# An antibody Fv against a Bacillaceae RNA-binding protein

Target, an RNA-binding protein from Bacillaceae: MHQLKTVEPYFAAVVRGDKTFEVRKFDRDYQIGDFLDLVHYNPETNQLGKRVTRRITYMLTDQPYVPEGYVILGMVDDVIAIPF

Starting Fv, numbered sequentially along each chain: VH: EVKLHQSGAELVNPGASVKISCKAPGYTLTSDTFEWVKQRPGHGLEWIGEIDSNDGATNYNEKFKDKATFTADTSSNTAYMQLSSLTSDDSAVYYCAKDSFKYWGQGTTVTVSS VL: DIELTQSPSSMYASLGERVTITCKASQDIYHHLNWFQQKPGKSPKTLIYHASHLADGVPSRFSGSGSGQDYSLIISSLEFEDMGIYYCLQNFKPPFTFGGGTKLELK

Co-folded model of the target and the binder:
């Protein structure tokens, strides 16, 4: 499970289901099927908070669409009862 | 096999402080966050809080924020918990954990003499 | 704070028996439930994470299920080495909280 700090407004967008991807440095061994532990982060207070979990379903690294050293992680809420 | 290594047992006087270390292997890849947990006989397990060893971001259980202070050394992949103003209620086994509680340390017994 | 209620607090079971331990949260925790085993004098060992995912090196007789507020740990056929205390933990919302434990003893 990969823990990723997530600031507002992006954290709320993930919780709502509006944001279904993450753009991150490819500094970890991400694999399709891995879990992301998205952690609410307040950079003003340097405090961690609430977690939401998503599962990686797609990884995009193709240049020029994704900068070198970065990955776009497509993700789903693993507890969603409606898969279609 | 990932194992966290904690510093040794402490026997201390009331009112003293103690600092517990927790070292992760240099190849732990999924989280920089160390968790701290207290276990007293007959009291189960209590979460003390957490620290991100890379940037020092923290979250303390309100019950422990005046008791525990977290620090970390990124270069040695080591987290520290200092317990202050020790009383008999602080006598416990203290665990560190990592990667969302996937890996645990061996525990550090703190005994506060009466 | 999210409260976890484990049931039973202790139990006796025979070798080969199916064992079920339950953990009820005071609110939805969205599969952020973990199960640990602790043997006397040892640190906790992770069995299950994210409600249903088996940790590496854990025997396949262990499984987890549940959603919302209601979660279960299942041992399909009890073995001698399974004696110990079992804990659930929610890691959804700080402060993270543990269940009270279930002591599993051989009959």
């Amino acid at each position: 499970m990969h823990q990723l700090k997530t600031v507002e407004p992006y954290f709320a967008a993930v919780v709502r289901g509006d944001k279904t991807f993450e753009v991150r440095k490819f500094d970890r061994d991400y694999q399709i099927g891995d879990f992301l532990d998205l952690v609410h982060y307040n950079p003003e207070t340097n405090q961690l908070g609430k977690r939401v979990t998503r599962r990686i379903t797609y990884m995009l690294t193709d240049q020029p669409y994704v900068p070198e050293g970065y990955v776009i992680l497509g993700m789903v809420d693993d507890v969603i009862a409606i898969p279609f | 096999e990932v194992k966290l290594h904690q510093s040794g047992a402490e026997l201390v006087n009331p009112g003293a402080s103690v600092k517990i270390s927790c070292k992760a292997p240099g190849y732990t890849l999924t989280s920089d966050t160390f968790e701290w947990v207290k276990q007293r006989p007959g009291h189960g397990l209590e979460w003390i809080g957490e620290i991100d060893s890379n940037d020092g971001a923290t979250n303390y259980n309100e019950k422990f924020k005046d008791k525990a202070t977290f620090t970390a050394d990124t270069s040695s992949n080591t987290a520290y918990m200092q317990l202050s103003s020790l009383t008999s209620d602080d006598s416990a086994v203290y665990y560190c954990a990592k990667d969302s509680f996937k890996y645990w340390g061996q525990g550090t017994t703190v005994t506060v003499s009466s | 704070d999210i409260e976890l209620t484990q049931s039973p607090s202790s139990m006796y079971a025979s070798l080969g028996e199916r064992v079920t331990i339950t953990c009820k949260a005071s609110q939805d925790i969205y599969h952020h439930l973990n199960w640990f085993q602790q043997k006397p004098g040892k640190s906790p060992k992770t069995l299950i994470y994210h409600a249903s995912h088996l940790a590496d090196g854990v025997p396949s007789r262990f499984s987890g299920s549940g959603s919302g507020q209601d979660y279960s740990l299942i041992i399909s056929s009890l073995e001698f080495e399974d004696m110990g205390i079992y804990y659930c933990l929610q890691n959804f919302k700080p402060p993270f909280t543990f269940g009270g434990g279930t002591k599993l003893e051989l009959k």

All structures and binding outcomes here are predictions, with no experimental measurement behind them.

## 1. Heavy-chain D55→G and A57→T

Introducing D55→G and A57→T sharply lowers predicted affinity. In the starting design, which is the first template, D55 forms a salt bridge with target K5, and A57 rests against target N46 and L48. The mutant cannot be placed reliably, so lost charge and added bulk are both only possible causes.

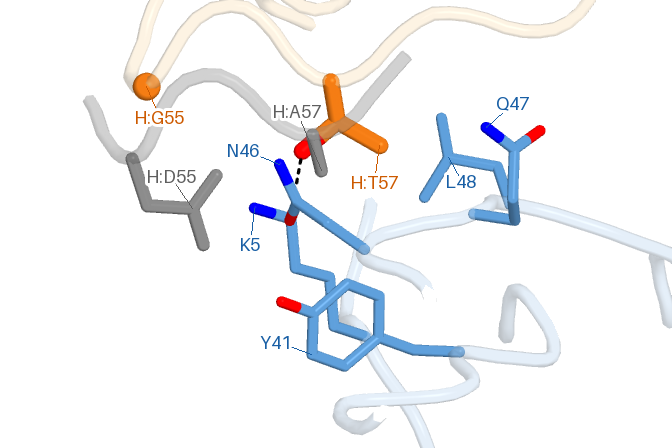
Heavy-chain D55→G and A57→T near target K5, N46 and L48, with old side chains gray, new ones orange and target residues blue. Only one of the repeated predictions is pictured each time, with dashes for its possible hydrogen bonds; only those that persist from model to model count as bonds in the text.

## 2. Heavy-chain D52→E and light-chain F96→Y

D52→E is paired with F96→Y. The predicted verdict is a large loss. Template D52 pairs with target K5, while F96 lies against target R51. Both substitutions are conservative, yet no dependable binding geometry emerges to explain their cost.

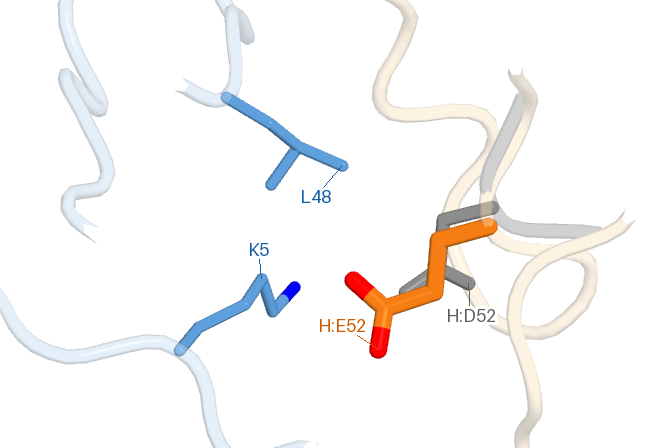
Heavy-chain D52→E beside target K5 and L48.

## 3. Heavy-chain D52→E and N59→D

D52→E with N59→D is computed to be unfavorable. Template N59 hydrogen-bonds to the backbone of target L48, and aspartate lacks its amide donor. That may matter, but the mutant's placement is uncertain and D52→E could also be responsible.

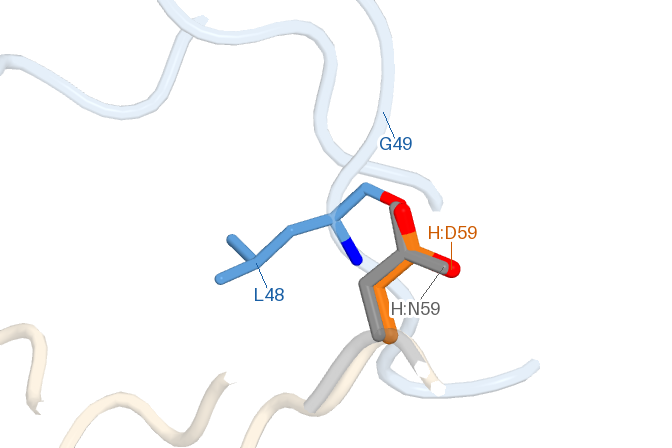
Heavy-chain N59→D beside target L48 and G49.

## 4. Light-chain H32→R and F92→A

The model suggests that H32→R and F92→A leave affinity far higher than before. H32 touches target R51, V52 and T53. Arginine keeps a hydrogen bond to T53 and adds a salt bridge to target D37, which plausibly outweighs lying near the like charge of R51.

Position 92 bonds to target R51 backbone to backbone, which alanine does as well as phenylalanine. Neither substitution is tested alone, and both enter the template.

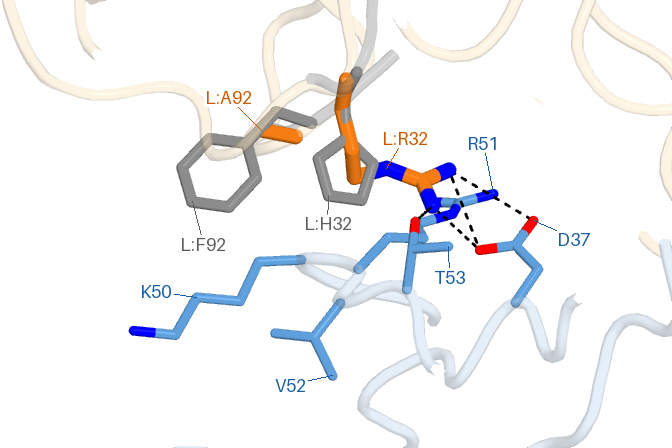
Light-chain H32→R and F92→A with target D37, R51 and T53.

## 5. Heavy-chain T30→R and E35→W

The mutant assessed here carries T30→R and E35→W, and its predicted binding is weaker than the template's. T30 hydrogen-bonds to the backbone of target M1 and Q3, and E35 forms a salt bridge with target R51. Neither replacement holds a lasting contact, and neighboring S31 loses its hold on target Q3. Removing an acid beside R51 probably contributes.

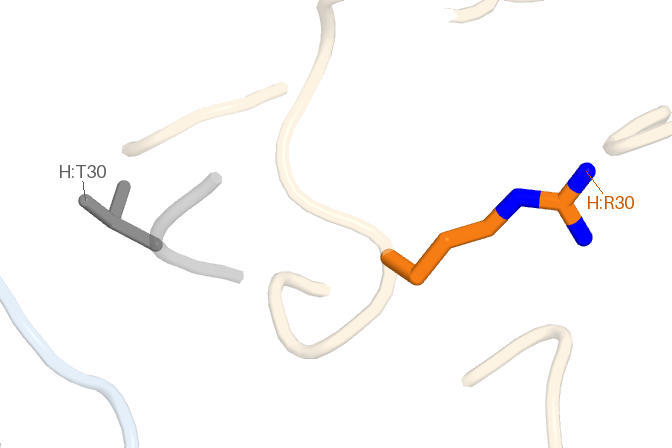
Heavy-chain T30→R, with the old binder superimposed on the new pose and no target residue near enough to draw.

## 6. Heavy-chain A57→V and light-chain F96→L

Introducing A57→V and F96→L greatly reduces expected affinity, and no reliable complex is obtained. Template A57 nestles against target Y41, N46 and L48, where a branched side chain may not fit, as with threonine earlier. Leucine also removes the flat ring that F96 presents to target R51.

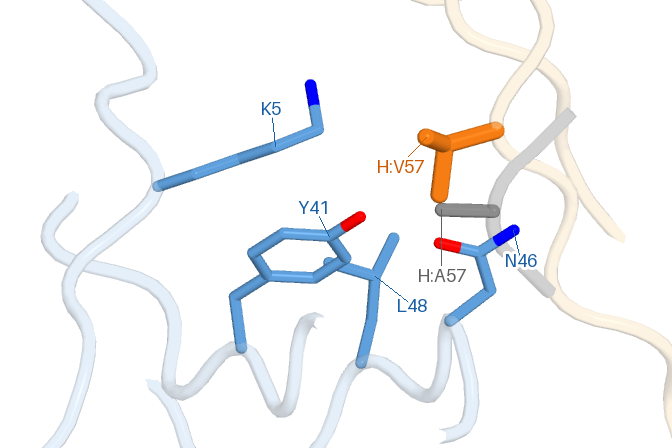
Heavy-chain A57→V among target Y41, N46 and L48.

## 7. Heavy-chain D55→S and G56→P

D55→S is combined with G56→P. The computed verdict is a large loss. Serine gives up the salt bridge to target K5 and only grazes target Y41 and N46. P56 gains a backbone hydrogen bond to N46 as position 55 loses one. The missing charge is a likely cost, though proline may also strain the loop.

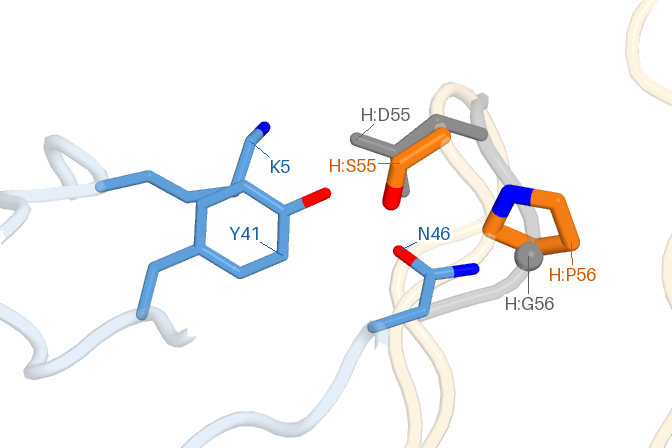
Heavy-chain D55→S and G56→P near target K5, Y41 and N46.

## 8. Heavy-chain D52→W and light-chain H53→E

D52→W with H53→E is predicted to be favorable. Tryptophan trades the salt bridge with target K5 for packing across target Q3, L4, K5, V39 and L48. This partly nonpolar patch appears to suit a broad ring better than an acid. E53 lies against target F35, as histidine did.

Nearby, heavy-chain D32 and T33 gain contacts with target Q3, while T30 and S31 lose contacts with target M1 and Q3, respectively. Both substitutions join the template.

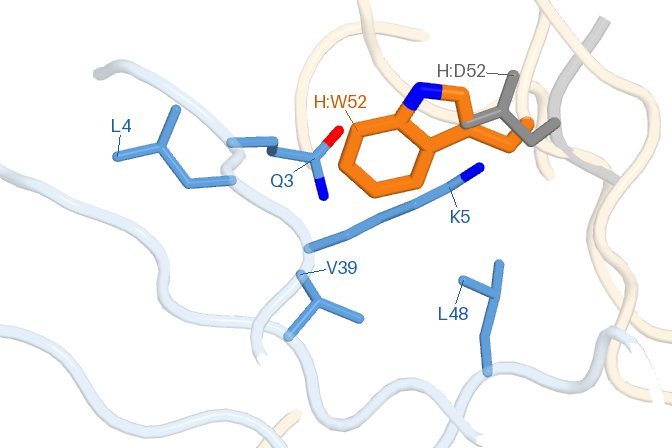
Heavy-chain D52→W with target Q3, L4, K5, V39 and L48.

## 9. Heavy-chain S100→R and light-chain P94→I

The model suggests that S100→R and P94→I leave affinity far lower than before. Template S100 hydrogen-bonds to target D37, and P94 sits against target G49. Arginine might crowd a site already occupied by target R51 and light-chain R32, but the mutant's pose is too uncertain to tell.

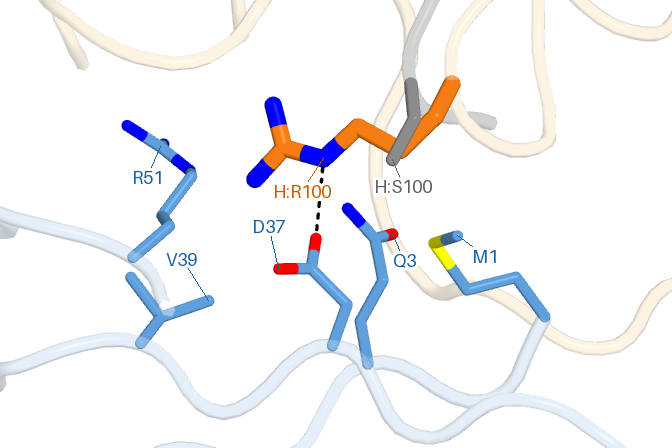
Heavy-chain S100→R near target D37, V39 and R51.

## 10. Heavy-chain S31→T and T58→N

This mutant carries S31→T and T58→N, and its computed binding is stronger than the template's. S31 only brushes target Q3 and R28, whereas threonine hydrogen-bonds to R28. N58 preserves the backbone bonds to target N46 and L48. The new bond is a plausible source of the gain, although the two changes are not separated. Both are carried forward.

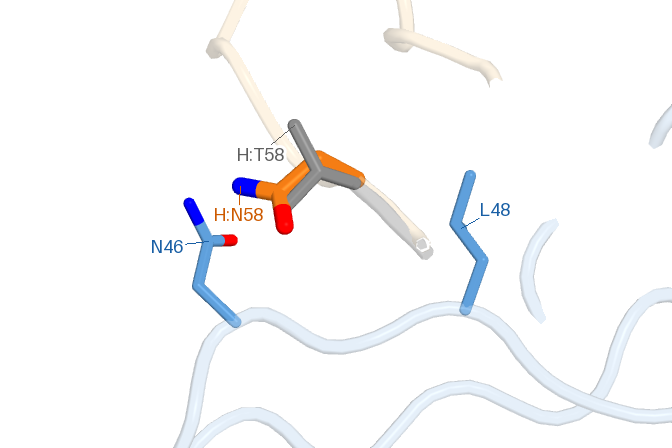
Heavy-chain T58→N alongside target N46 and L48.

## 11. Heavy-chain E50→R and light-chain R32→I

Introducing E50→R and R32→I steeply lowers predicted affinity and leaves no trustworthy pose. The template has salt bridges from E50 to target R51 and from R32 to target D37. The mutant can form neither, and a positive charge at position 50 would presumably repel R51.

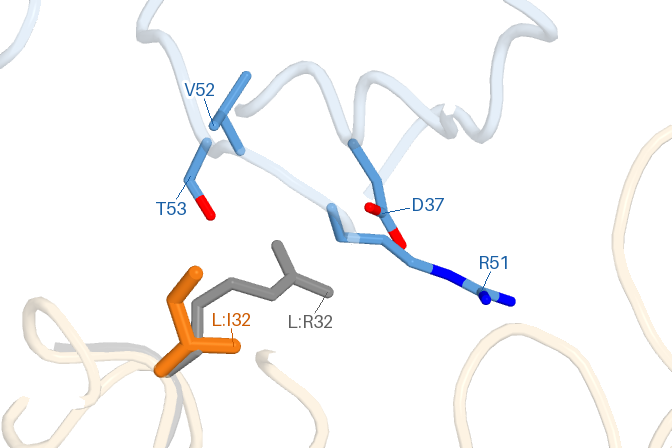
Light-chain R32→I near target D37, R51 and T53, with the mutant superimposed on the earlier design's pose.

## 12. Heavy-chain N59→K and light-chain P94→I

N59→K is tested with P94→I. The predicted verdict is a large loss. Lysine still touches target L48, but exchanges the bond to its backbone for one to target Q47. Isoleucine keeps proline's contact with target G49 but not K50, and light-chain K93 also loses K50. Proline's rigidity may hold this loop against the target strand.

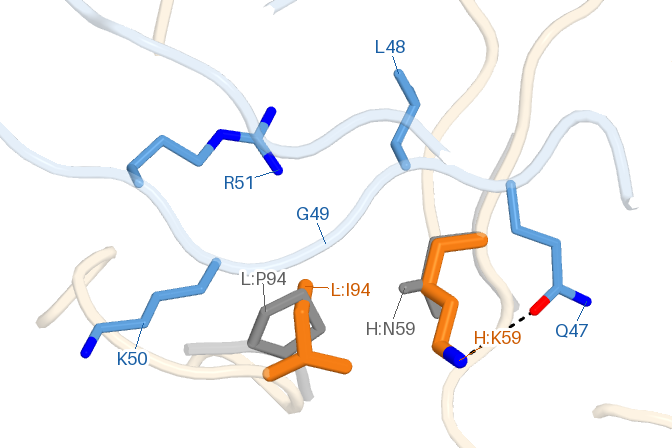
Heavy-chain N59→K and light-chain P94→I along target Q47 to R51.

## 13. Heavy-chain D99→N and light-chain Y49→E

D99→N with Y49→E has essentially no effect on computed binding. Asparagine turns a glancing contact with target M1 into a hydrogen bond to its backbone, while glutamate forfeits tyrosine's packing against target M1 and F35. Heavy-chain G56 and S100 also lose hydrogen bonds, and T33 gains packing on target Q3. Gains and losses may cancel, and the template is unchanged.

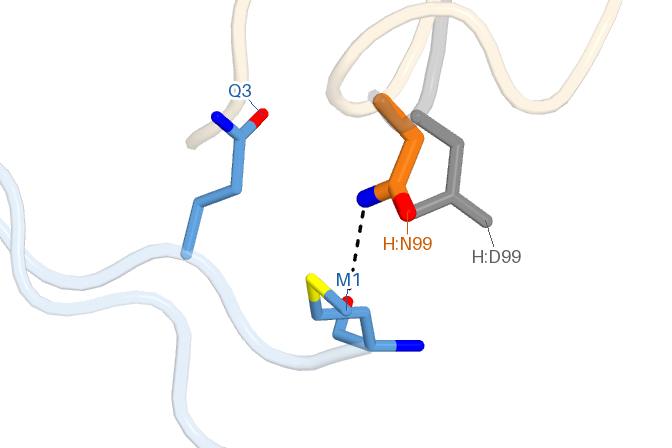
Heavy-chain D99→N near target M1 and Q3.

## 14. Heavy-chain D32→E and light-chain P94→L

The model suggests that D32→E and P94→L leave affinity far below the template's. D32 packs against target Q3, which the longer glutamate hardly touches. Leucine repeats isoleucine's pattern, keeping target G49 while both it and light-chain K93 lose target K50. Light-chain Y49 also leaves target F35. The repetition supports a structural role for proline.

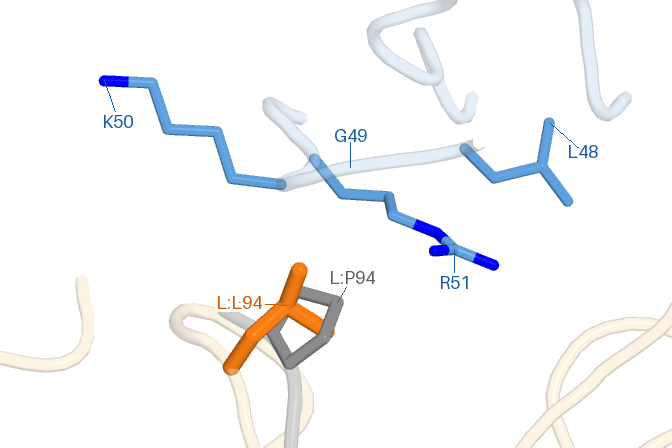
Light-chain P94→L beside target L48 to R51.

## 15. Light-chain P94→A and F96→S

The mutant bearing P94→A and F96→S is predicted to bind more weakly than the template. The smaller side chains make no persistent contacts, abandoning target G49, K50 and R51. In the heavy chain, E35 loses its salt bridge to R51 and W52 loses target V39. New hydrogen bonds, including one from heavy-chain S100 to R51, apparently fail to compensate.

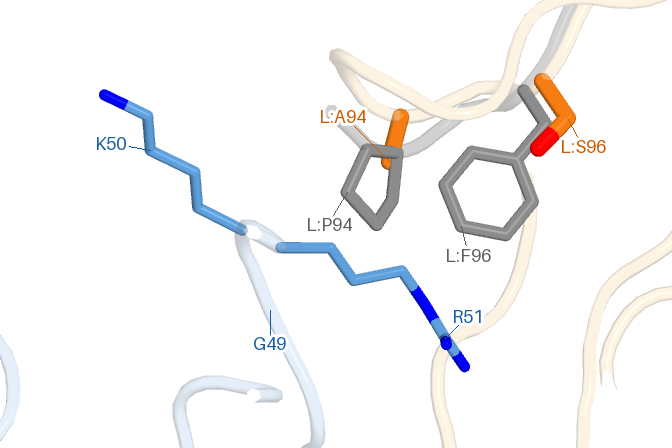
Light-chain P94→A and F96→S near target G49, K50 and R51.

## 16. Light-chain R32→F and H50→D

Introducing R32→F and H50→D greatly lowers expected affinity, with no convincing bound arrangement. Phenylalanine cannot reproduce arginine's bonds to target D37 and T53. Aspartate replaces a ring that lies against target F35 and T53, and may bring a like charge near D37. Either change could be costly.

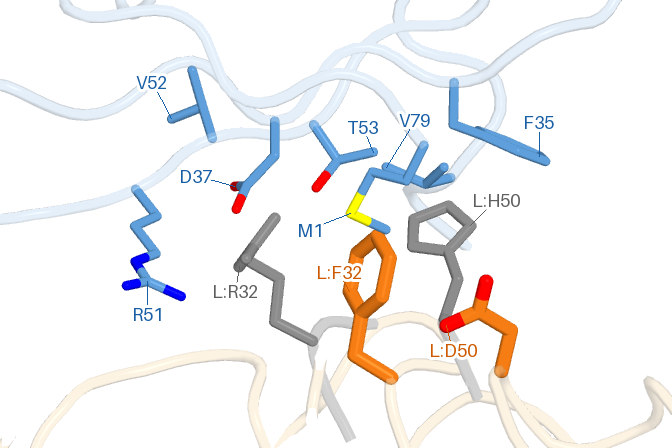
Light-chain R32→F and H50→D near target F35, D37, R51 and T53.

## What the target wants from a binder

The best design is mutant 10, predicted to bind far better than the start in a confidently modelled complex. It carries heavy-chain S31→T, D52→W and T58→N, and light-chain H32→R, H53→E and F92→A.

Final sequence: VH: EVKLHQSGAELVNPGASVKISCKAPGYTLTTDTFEWVKQRPGHGLEWIGEIWSNDGANNYNEKFKDKATFTADTSSNTAYMQLSSLTSDDSAVYYCAKDSFKYWGQGTTVTVSS VL: DIELTQSPSSMYASLGERVTITCKASQDIYHRLNWFQQKPGKSPKTLIYHASELADGVPSRFSGSGSGQDYSLIISSLEFEDMGIYYCLQNAKPPFTFGGGTKLELK

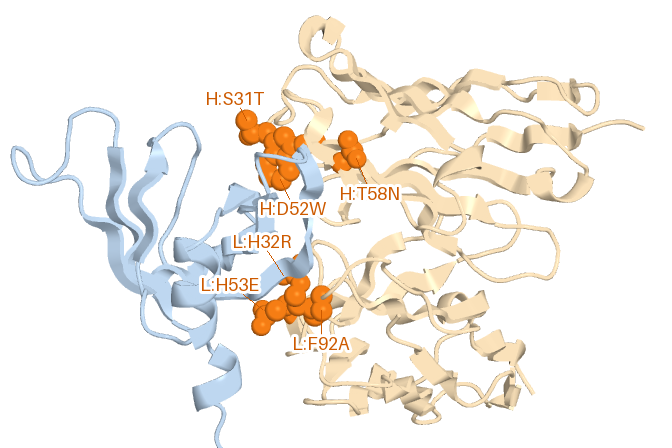
The final complex, with the target pale blue, the binder pale orange and side chains differing from the start as orange spheres.

Because substitutions come in pairs, preferences at single positions are inferences. The predictions favor surrounding target R51 with two acids, heavy-chain E35 and E50, and the ring of light-chain F96. Nearby target D37 suits arginine at light-chain 32 and serine at heavy-chain 100.

In the heavy chain, they favor tryptophan at 52 over the patch around target V39 and L48, and aspartate at 55 for target K5. Small A57 and the amide of N59 suit the strand from target N46 to L48, while T31 reaches target R28. In the light chain, P94 fits against target G49 and K50, and H50 against target F35. Heavy-chain 58 and light-chain 92 bind through their backbones and tolerate the changes tried.

The predictions disfavor removing the salt bridges to target R51 or D37, dropping the acid at heavy-chain 55, branching heavy-chain 57, or replacing light-chain P94 or F96. Even conservative exchanges, such as aspartate to glutamate or phenylalanine to tyrosine, appear only in mutants with weaker predicted binding.